# Editing a minibinder against a YebG family protein

The target is a YebG family protein from Gammaproteobacteria: MAVEIKYIVVREGQEKMAFTSKKDADAYDKMLDMAEVLSTWLQQSPPEMDDDKREMLALWMAENKDTLASIIKNGKLPSASNSEAPLTENVSDHPARKKKDAA

The starting design is a 90-residue minibinder: GPSRRIIPEITVKLKGRTIFLNKLASVIKDKTFKIGETKKFSAIDENGKTLPASVRKEKDGYTLDVEGNHLFLDDELIEFIKENYVYINQ

A model of the two together, with the target as the first chain:
Amino acid sequence: MAVEIKYIVVREGQEKMAFTSKKDADAYDKMLDMAEVLSTWLQQSPPEMDDDKREMLALWMAENKDTLASIIKNGKLPSASNSEAPLTENVSDHPARKKKDAA
Amino acid sequence: GPSRRIIPEITVKLKGRTIFLNKLASVIKDKTFKIGETKKFSAIDENGKTLPASVRKEKDGYTLDVEGNHLFLDDELIEFIKENYVYINQ
Repeated sequence: MAVEIKYIVVREGQEKMAFTSKKDADAYDKMLDMAEVLSTWLQQSPPEMDDDKREMLALWMAENKDTLASIIKNGKLPSASNSEAPLTENVSDHPARKKKDAA
Repeated sequence: GPSRRIIPEITVKLKGRTIFLNKLASVIKDKTFKIGETKKFSAIDENGKTLPASVRKEKDGYTLDVEGNHLFLDDELIEFIKENYVYINQ
């Protein structure tokens, strides 16, 4: 008999994802918050999108918020050679944001 | 009030069954709990059925009992459970 602890991210009474680290659950929860804000903002976009496509775009933007922030700040795409490959997690301020993709 | 969006889930596996120990953290946080005392609480199996559980407070941790099966929860695990359960009043 062994004890196991999981951290269950829940939205609207539905289980979305489970993690063995509270830090990872917190990060995922915050990413979902960002996606909701982005989805709401995208309702104002000139092109009409159906709800499913808007939500997919919002989630993708939230998952890639560091790339998005860099484009906004610098007016350029980040270097393609620096797109984060799974081989090396760069020691930038945001390595945890790619953990969901590696899992 | 804010709804909990991250729910810690404490379980044990017993004879191939998963037993949920949702009340464990609140029982061990009870400041009136004395060494040598046993406190009973309800556990829940994966079908939602309640079953009896208990903990006995030891000098260096707790002895958990579920259906006559004992597991010692040392101070390190207890501290981890206490730090990661922010919702004591379930």

The site centres on the target strand from Val3 to Arg11, the preceding Met1 and Ala2, and a helix face running from Lys22 to Asp33. The binder's first strand pairs with the target strand through backbone hydrogen bonds.

All structures and binding effects here are computed rather than measured. Each design is compared with the parent, the best design so far.

## Arginine 5 to glutamine

Incorporating arginine 5 to glutamine is predicted to reduce affinity. On the binder's first strand, Arg5 makes a backbone hydrogen bond with target Val10 and salt bridges with target Asp29 and Asp33, though it lies against the target's like-charged Arg11. Neutral glutamine cannot form salt bridges, but its modelled complex is too uncertain to establish the cause.

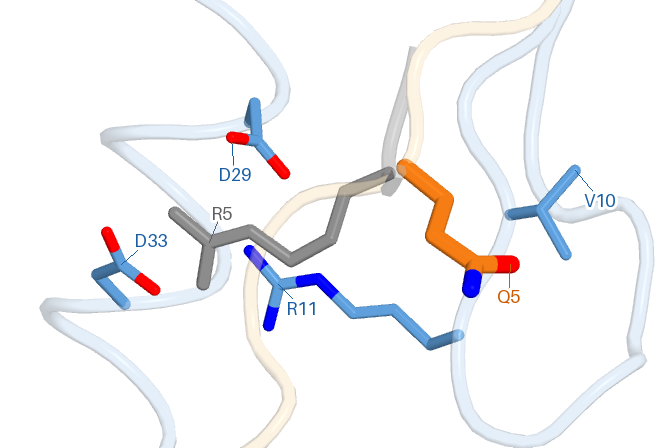
Arginine 5 to glutamine, with the old side chain gray, the new one orange, and target Val10, Arg11, Asp29 and Asp33 blue. The close-ups each come from a single predicted structure, whose polar contacts are dashed; some don't hold up in repeat predictions, and the text doesn't count them.

## Serine 3 to tyrosine, proline 8 to methionine, isoleucine 88 to leucine

The variant with serine 3 to tyrosine, proline 8 to methionine and isoleucine 88 to leucine is expected to bind more strongly than the parent. Binder loop positions 3 and 88 make no lasting target contact before or after. In the first strand, Pro8 only grazes target Lys6, whereas Met8 rests against target Ile5 and Tyr7. Methionine plausibly adds hydrophobic contact and suits a strand better, although no edit is isolated here. All three carry forward.

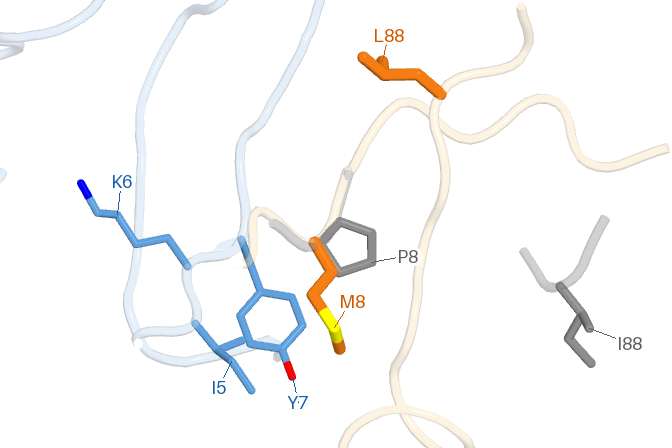
Proline 8 to methionine and isoleucine 88 to leucine, with target Ile5, Lys6 and Tyr7.

## Methionine 8 to aspartate

If methionine 8 to aspartate is tested, it is predicted to come out far behind the parent. No reliable complex emerges, but a short, charged side chain is probably a poor substitute for methionine against target Ile5 and Tyr7.

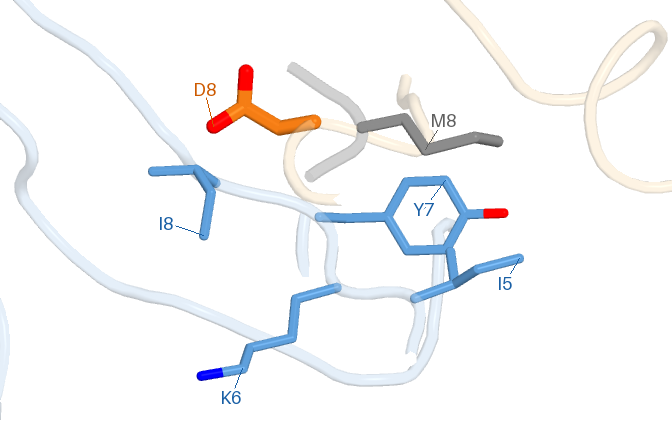
Methionine 8 to aspartate, laid onto the parent's pose, with target Ile5, Lys6, Tyr7 and Ile8.

## Leucine 71 to valine

Basically, leucine 71 to valine pushes predicted binding upward. On the binder's sixth strand, Leu71 touches target Met1 and Ala2, while Val71 keeps only Met1. The contacts do not explain the gain, though valine's preference for strands may contribute. This design becomes the parent.

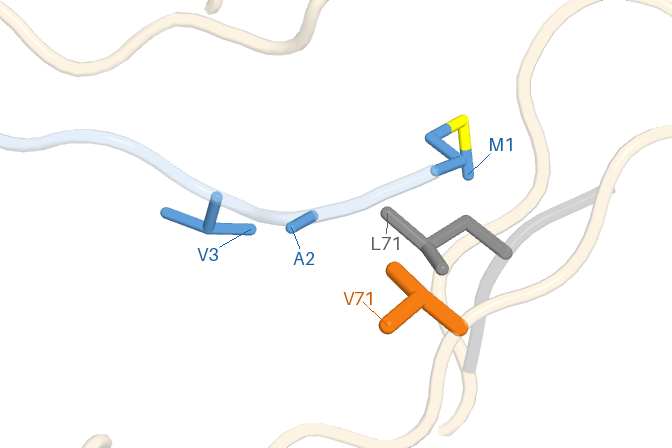
Leucine 71 to valine, with target Met1, Ala2 and Val3.

## Isoleucine 10 to phenylalanine

Incorporating isoleucine 10 to phenylalanine is expected to lower affinity. The binder's first-strand Ile10 only brushes target Val3 and Glu4. Phenylalanine settles against that valine, and binder Lys13 gains a backbone hydrogen bond with target Ala2. These added contacts leave the loss unexplained.

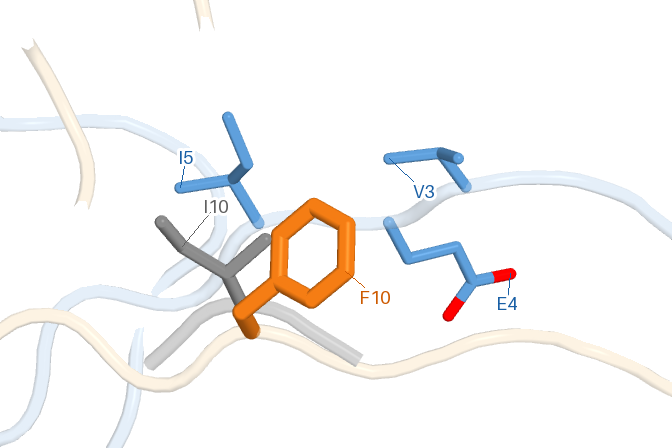
Isoleucine 10 to phenylalanine, with target Val3, Glu4 and Ile5.

## Arginine 5 to isoleucine

The arginine 5 to isoleucine variant is predicted to bind much more weakly than the parent, and it cannot be placed reliably on the target. Like glutamine, isoleucine gives up the salt bridges to target Asp29 and Asp33. Its larger penalty may reflect awkward branching near the backbone.

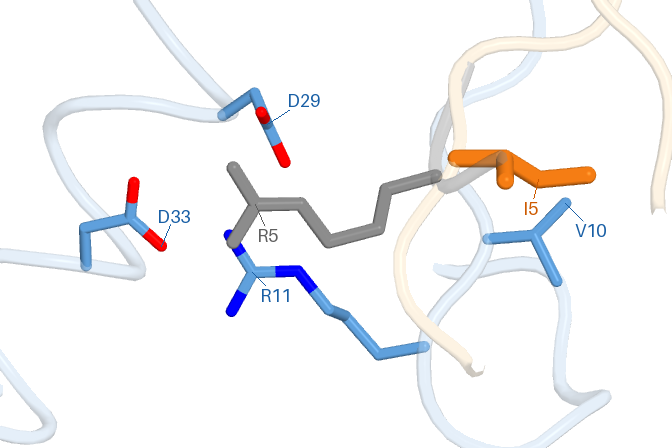
Arginine 5 to isoleucine, with target Val10, Arg11, Asp29 and Asp33.

## Isoleucine 6 to threonine, isoleucine 7 to valine, glutamate 9 to lysine

If isoleucine 6 to threonine, isoleucine 7 to valine and glutamate 9 to lysine are tested together, the design is expected to fall far behind the parent. Binder position 6 exchanges the target helix residues Ala25, Asp26 and Asp29 for target Tyr7. Binder Val7 stays paired with target Ile8 but no longer reaches target Val10. Binder Lys9 keeps glutamate's contacts and adds a salt bridge to target Glu15. The lost packing may outweigh that gain, but the edits cannot be judged separately.

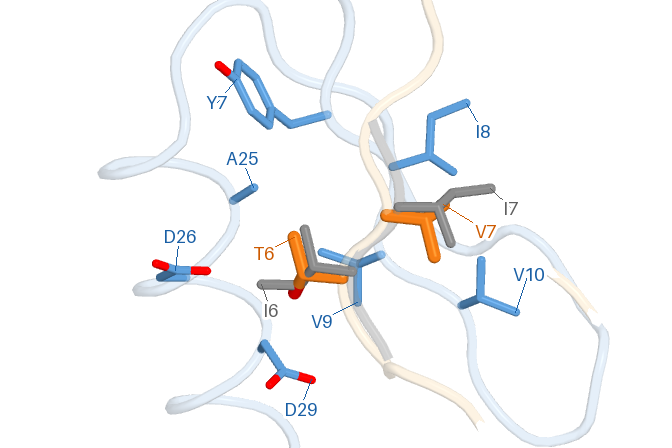
Isoleucine 6 to threonine and isoleucine 7 to valine, with target Tyr7, Ile8, Val10, Ala25, Asp26 and Asp29.

## Arginine 5 to glutamate, isoleucine 6 to threonine, leucine 77 to tyrosine

Together, arginine 5 to glutamate, isoleucine 6 to threonine and leucine 77 to tyrosine push predicted binding sharply downward. The new contacts are uncertain. Binder Glu5 could repel target Asp29 and Asp33, and binder Thr6 offers the target helix less nonpolar surface. Tyrosine adds bulk in the binder's second helix, where Leu77 only skims target Ile5. Any of these could contribute.

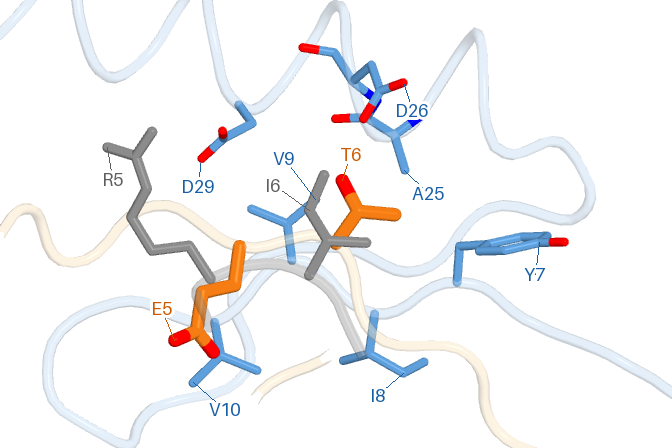
Arginine 5 to glutamate and isoleucine 6 to threonine, laid onto the parent's pose, with target Tyr7 through Val10, Ala25, Asp26 and Asp29.

## Glutamate 9 to isoleucine

Incorporating glutamate 9 to isoleucine reduces predicted affinity. Both binder residues make a backbone hydrogen bond with target Lys6 and lean on target Ile8, so the contacts offer no explanation. An acidic side chain may simply be more suitable near that lysine.

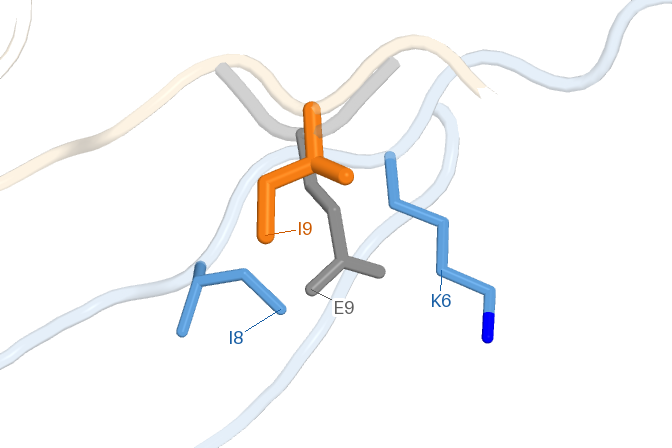
Glutamate 9 to isoleucine, with target Lys6 and Ile8.

## Arginine 5 to methionine

The arginine 5 to methionine variant is expected to show weaker binding than the parent. Methionine keeps the backbone bond to target Val10 and now rests against it, but loses the salt bridges to target Asp29 and Asp33. Binder Tyr3 gains a backbone bond with target Glu12, while binder Arg4 meets the target's like-charged Arg11. The gains apparently fall short of the costs.

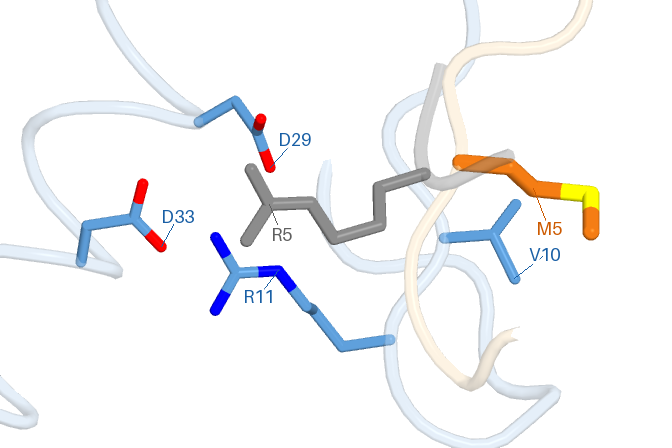
Arginine 5 to methionine, with target Val10, Arg11, Asp29 and Asp33.

## Arginine 5 to tyrosine

If arginine 5 to tyrosine is tested, it is predicted to come out ahead of the parent. Like methionine, tyrosine keeps the backbone bond and trades the salt bridges for contact with target Val10, and binder Arg4 again nears target Arg11. Binder Tyr3 now both bonds to and lies against target Glu12, although binder Ile7 and Phe80 lose touch with target Val10 and Ile5, respectively.

The salt bridges are therefore dispensable. A flat aromatic ring may fit this end of the strand better than methionine does, though their similar contacts leave the reason open. Tyr5 carries forward.

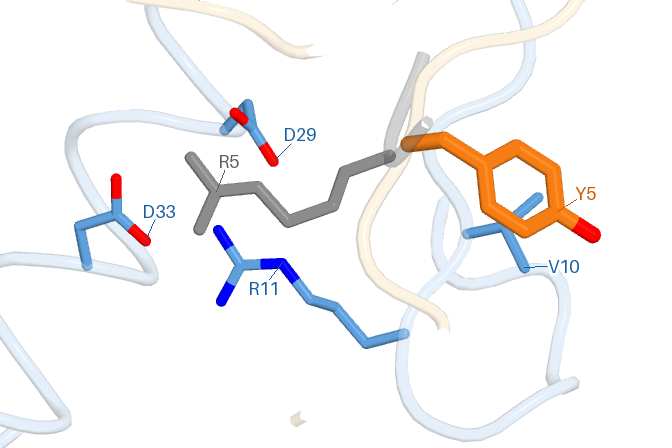
Arginine 5 to tyrosine, with target Val10, Arg11, Asp29 and Asp33.

## Phenylalanine 20 to aspartate

Basically, phenylalanine 20 to aspartate drives predicted binding far downward. Neither residue holds a target contact from this position on the binder's second strand. Replacing a large hydrophobic group with a charge may instead destabilize the binder's fold.

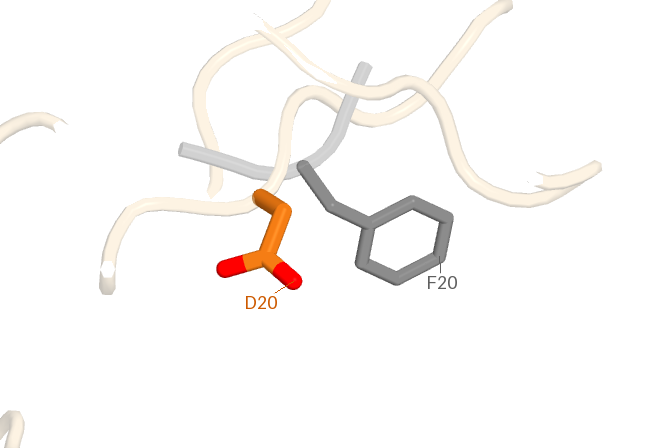
Phenylalanine 20 to aspartate, with the old binder laid onto the new pose and no target residue close enough to draw.

## Isoleucine 6 to tyrosine, phenylalanine 20 to glutamine, leucine 64 to histidine

Incorporating isoleucine 6 to tyrosine, phenylalanine 20 to glutamine and leucine 64 to histidine is predicted to cut affinity greatly. In the parent, Ile6 fits against target Val9, Ala25, Asp26 and Asp29, fifth-strand Leu64 touches target Met1, and binder Phe20 lies off the interface. The variant has no dependable placement. Crowding at position 6 and added polarity at the other two are all possible causes.

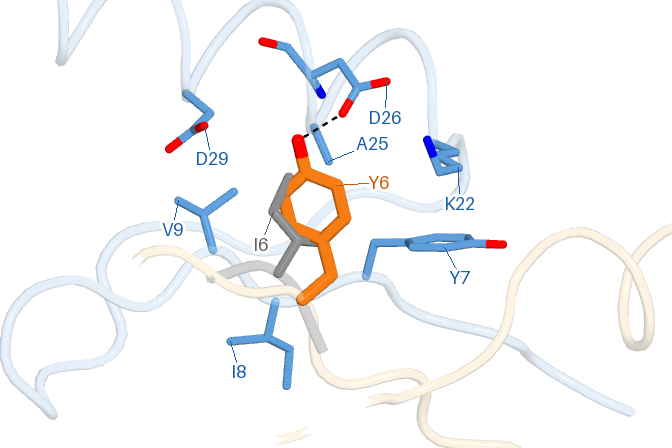
Isoleucine 6 to tyrosine, with target Tyr7, Val9, Lys22, Ala25, Asp26 and Asp29.

## Threonine 18 to aspartate

The threonine 18 to aspartate variant is expected to bind far more weakly than the parent. This second-strand position has no persistent target contact in either form, yet the binder shifts. Its Met8, Val12 and Lys13 lose contact with target Ile5, Met1 and Glu4, respectively, while new contacts form with target Ala2, Val3 and Val10. Aspartate is a poor strand former and may disturb the supporting sheet.

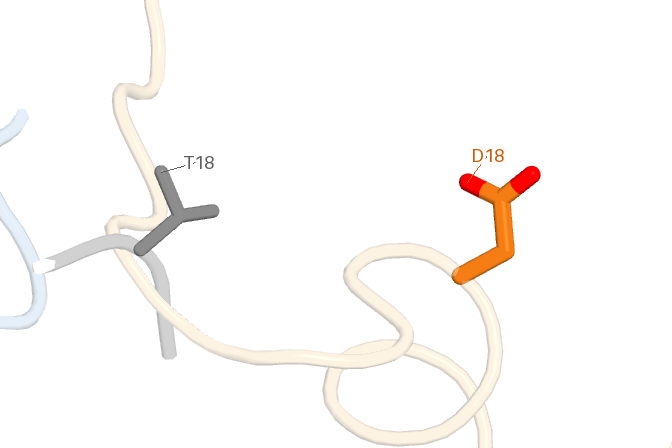
Threonine 18 to aspartate, with the old binder laid onto the new pose and no target residue near enough to show.

## Tyrosine 5 to arginine, methionine 8 to proline, phenylalanine 72 to tyrosine

If tyrosine 5 to arginine, methionine 8 to proline and phenylalanine 72 to tyrosine are combined, predicted binding lands far behind the parent's. Binder Arg5 keeps only the backbone bond to target Val10, without regaining its salt bridges. Binder Pro8 retains target Tyr7 but loses target Ile5, and binder Tyr3 lets go of target Glu12. Sixth-strand position 72 stays off the interface. The two reversions are plausible causes, but neither is isolated.

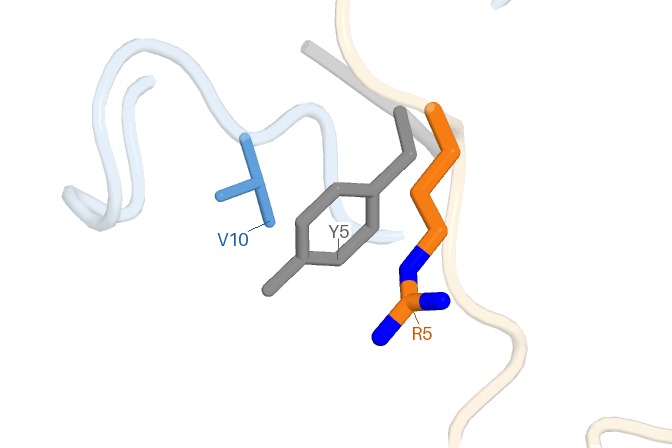
Tyrosine 5 to arginine, with target Val10.

## Isoleucine 6 to glutamate

Isoleucine 6 to glutamate pushes predicted binding steeply downward. Binder Ile6 spans target Val9 and the helix at Ala25, Asp26 and Asp29. The variant's arrangement is unresolved, but glutamate would likely sacrifice nonpolar contact and repel those aspartates.

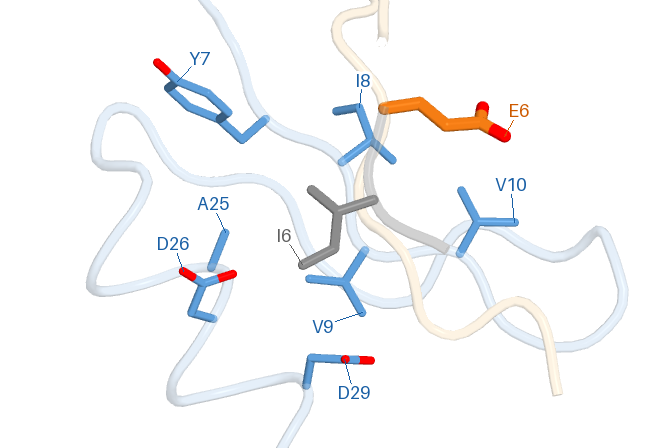
Isoleucine 6 to glutamate, with target Tyr7 through Val10, Ala25, Asp26 and Asp29.

## Valine 12 to leucine

Incorporating valine 12 to leucine is expected to reduce affinity sharply. The binder's first-strand Val12 contacts target Met1 and Val3, whereas leucine meets target Ala2. Binder Leu64 and Val66 also lose target Met1, and binder Tyr87 loses target Lys22. Despite some new contacts elsewhere, the longer side chain seems to disrupt the cluster around the target's N-terminus.

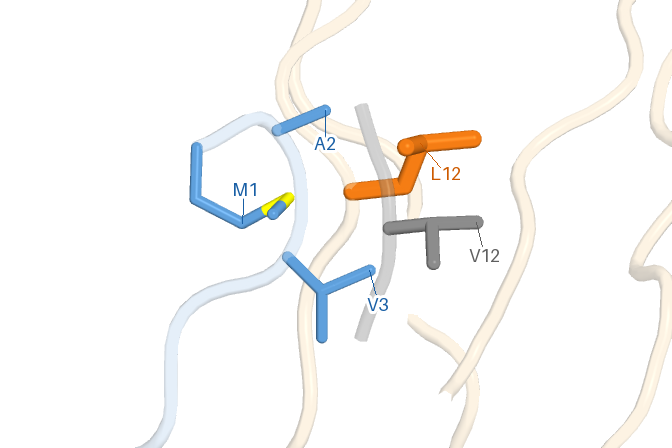
Valine 12 to leucine, with target Met1, Ala2 and Val3.

## Tyrosine 5 to arginine, phenylalanine 20 to threonine, histidine 70 to glutamate

The variant with tyrosine 5 to arginine, phenylalanine 20 to threonine and histidine 70 to glutamate is predicted to bind more weakly than the parent. Binder Arg5 regains its salt bridges and its closeness to target Arg11, and binder Glu9 forms a salt bridge with target Lys6. However, binder Tyr3, Ile6 and Tyr87 lose packing against target Glu12, Val9 and Lys22, respectively. Binder position 20 remains off the interface and position 70 still only grazes target Met1. No single edit can be blamed.

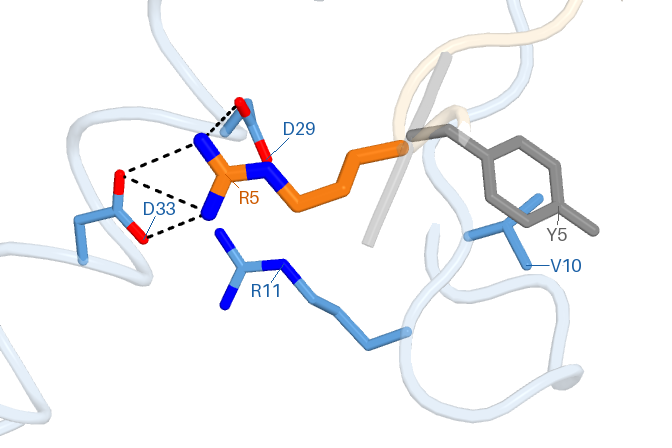
Tyrosine 5 to arginine, with target Val10, Arg11, Asp29 and Asp33.

## The final design

The best design overall is: GPYRYIIMEITVKLKGRTIFLNKLASVIKDKTFKIGETKKFSAIDENGKTLPASVRKEKDGYTLDVEGNHVFLDDELIEFIKENYVYLNQ

It carries serine 3 to tyrosine, arginine 5 to tyrosine, proline 8 to methionine, leucine 71 to valine and isoleucine 88 to leucine. It is predicted to bind far better than the starting design, and its interface is modelled with confidence.

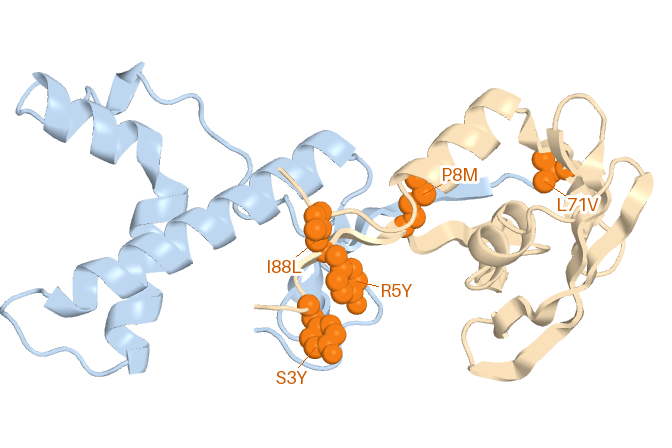
The final complex, with the target pale blue, the binder pale orange and side chains that differ from the start as orange spheres.

## What this target wants from a binder

The predictions favor a binder strand whose backbone pairs with target Glu4, Lys6, Ile8 and Val10, extended by binder Tyr3 to target Glu12. Along that strand, they favor aromatic Tyr5 against target Val10, nonpolar Ile6 against the target helix, and flexible, hydrophobic Met8 over target Ile5 and Tyr7. Glutamate is preferred to isoleucine at binder position 9. Compact valines at binder positions 12 and 71 join Leu64 and Val66 around target Met1. Binder Tyr87 and Asn89 add hydrogen bonds to the target helix, though neither is varied.

The predictions disfavor acidic residues at binder positions 6 and 8, extra bulk at 10 and 12, and glutamine, methionine or isoleucine at 5. They also disfavor aspartate at binder positions 18 and 20, which suggests that the sheet behind the interface needs preserving too.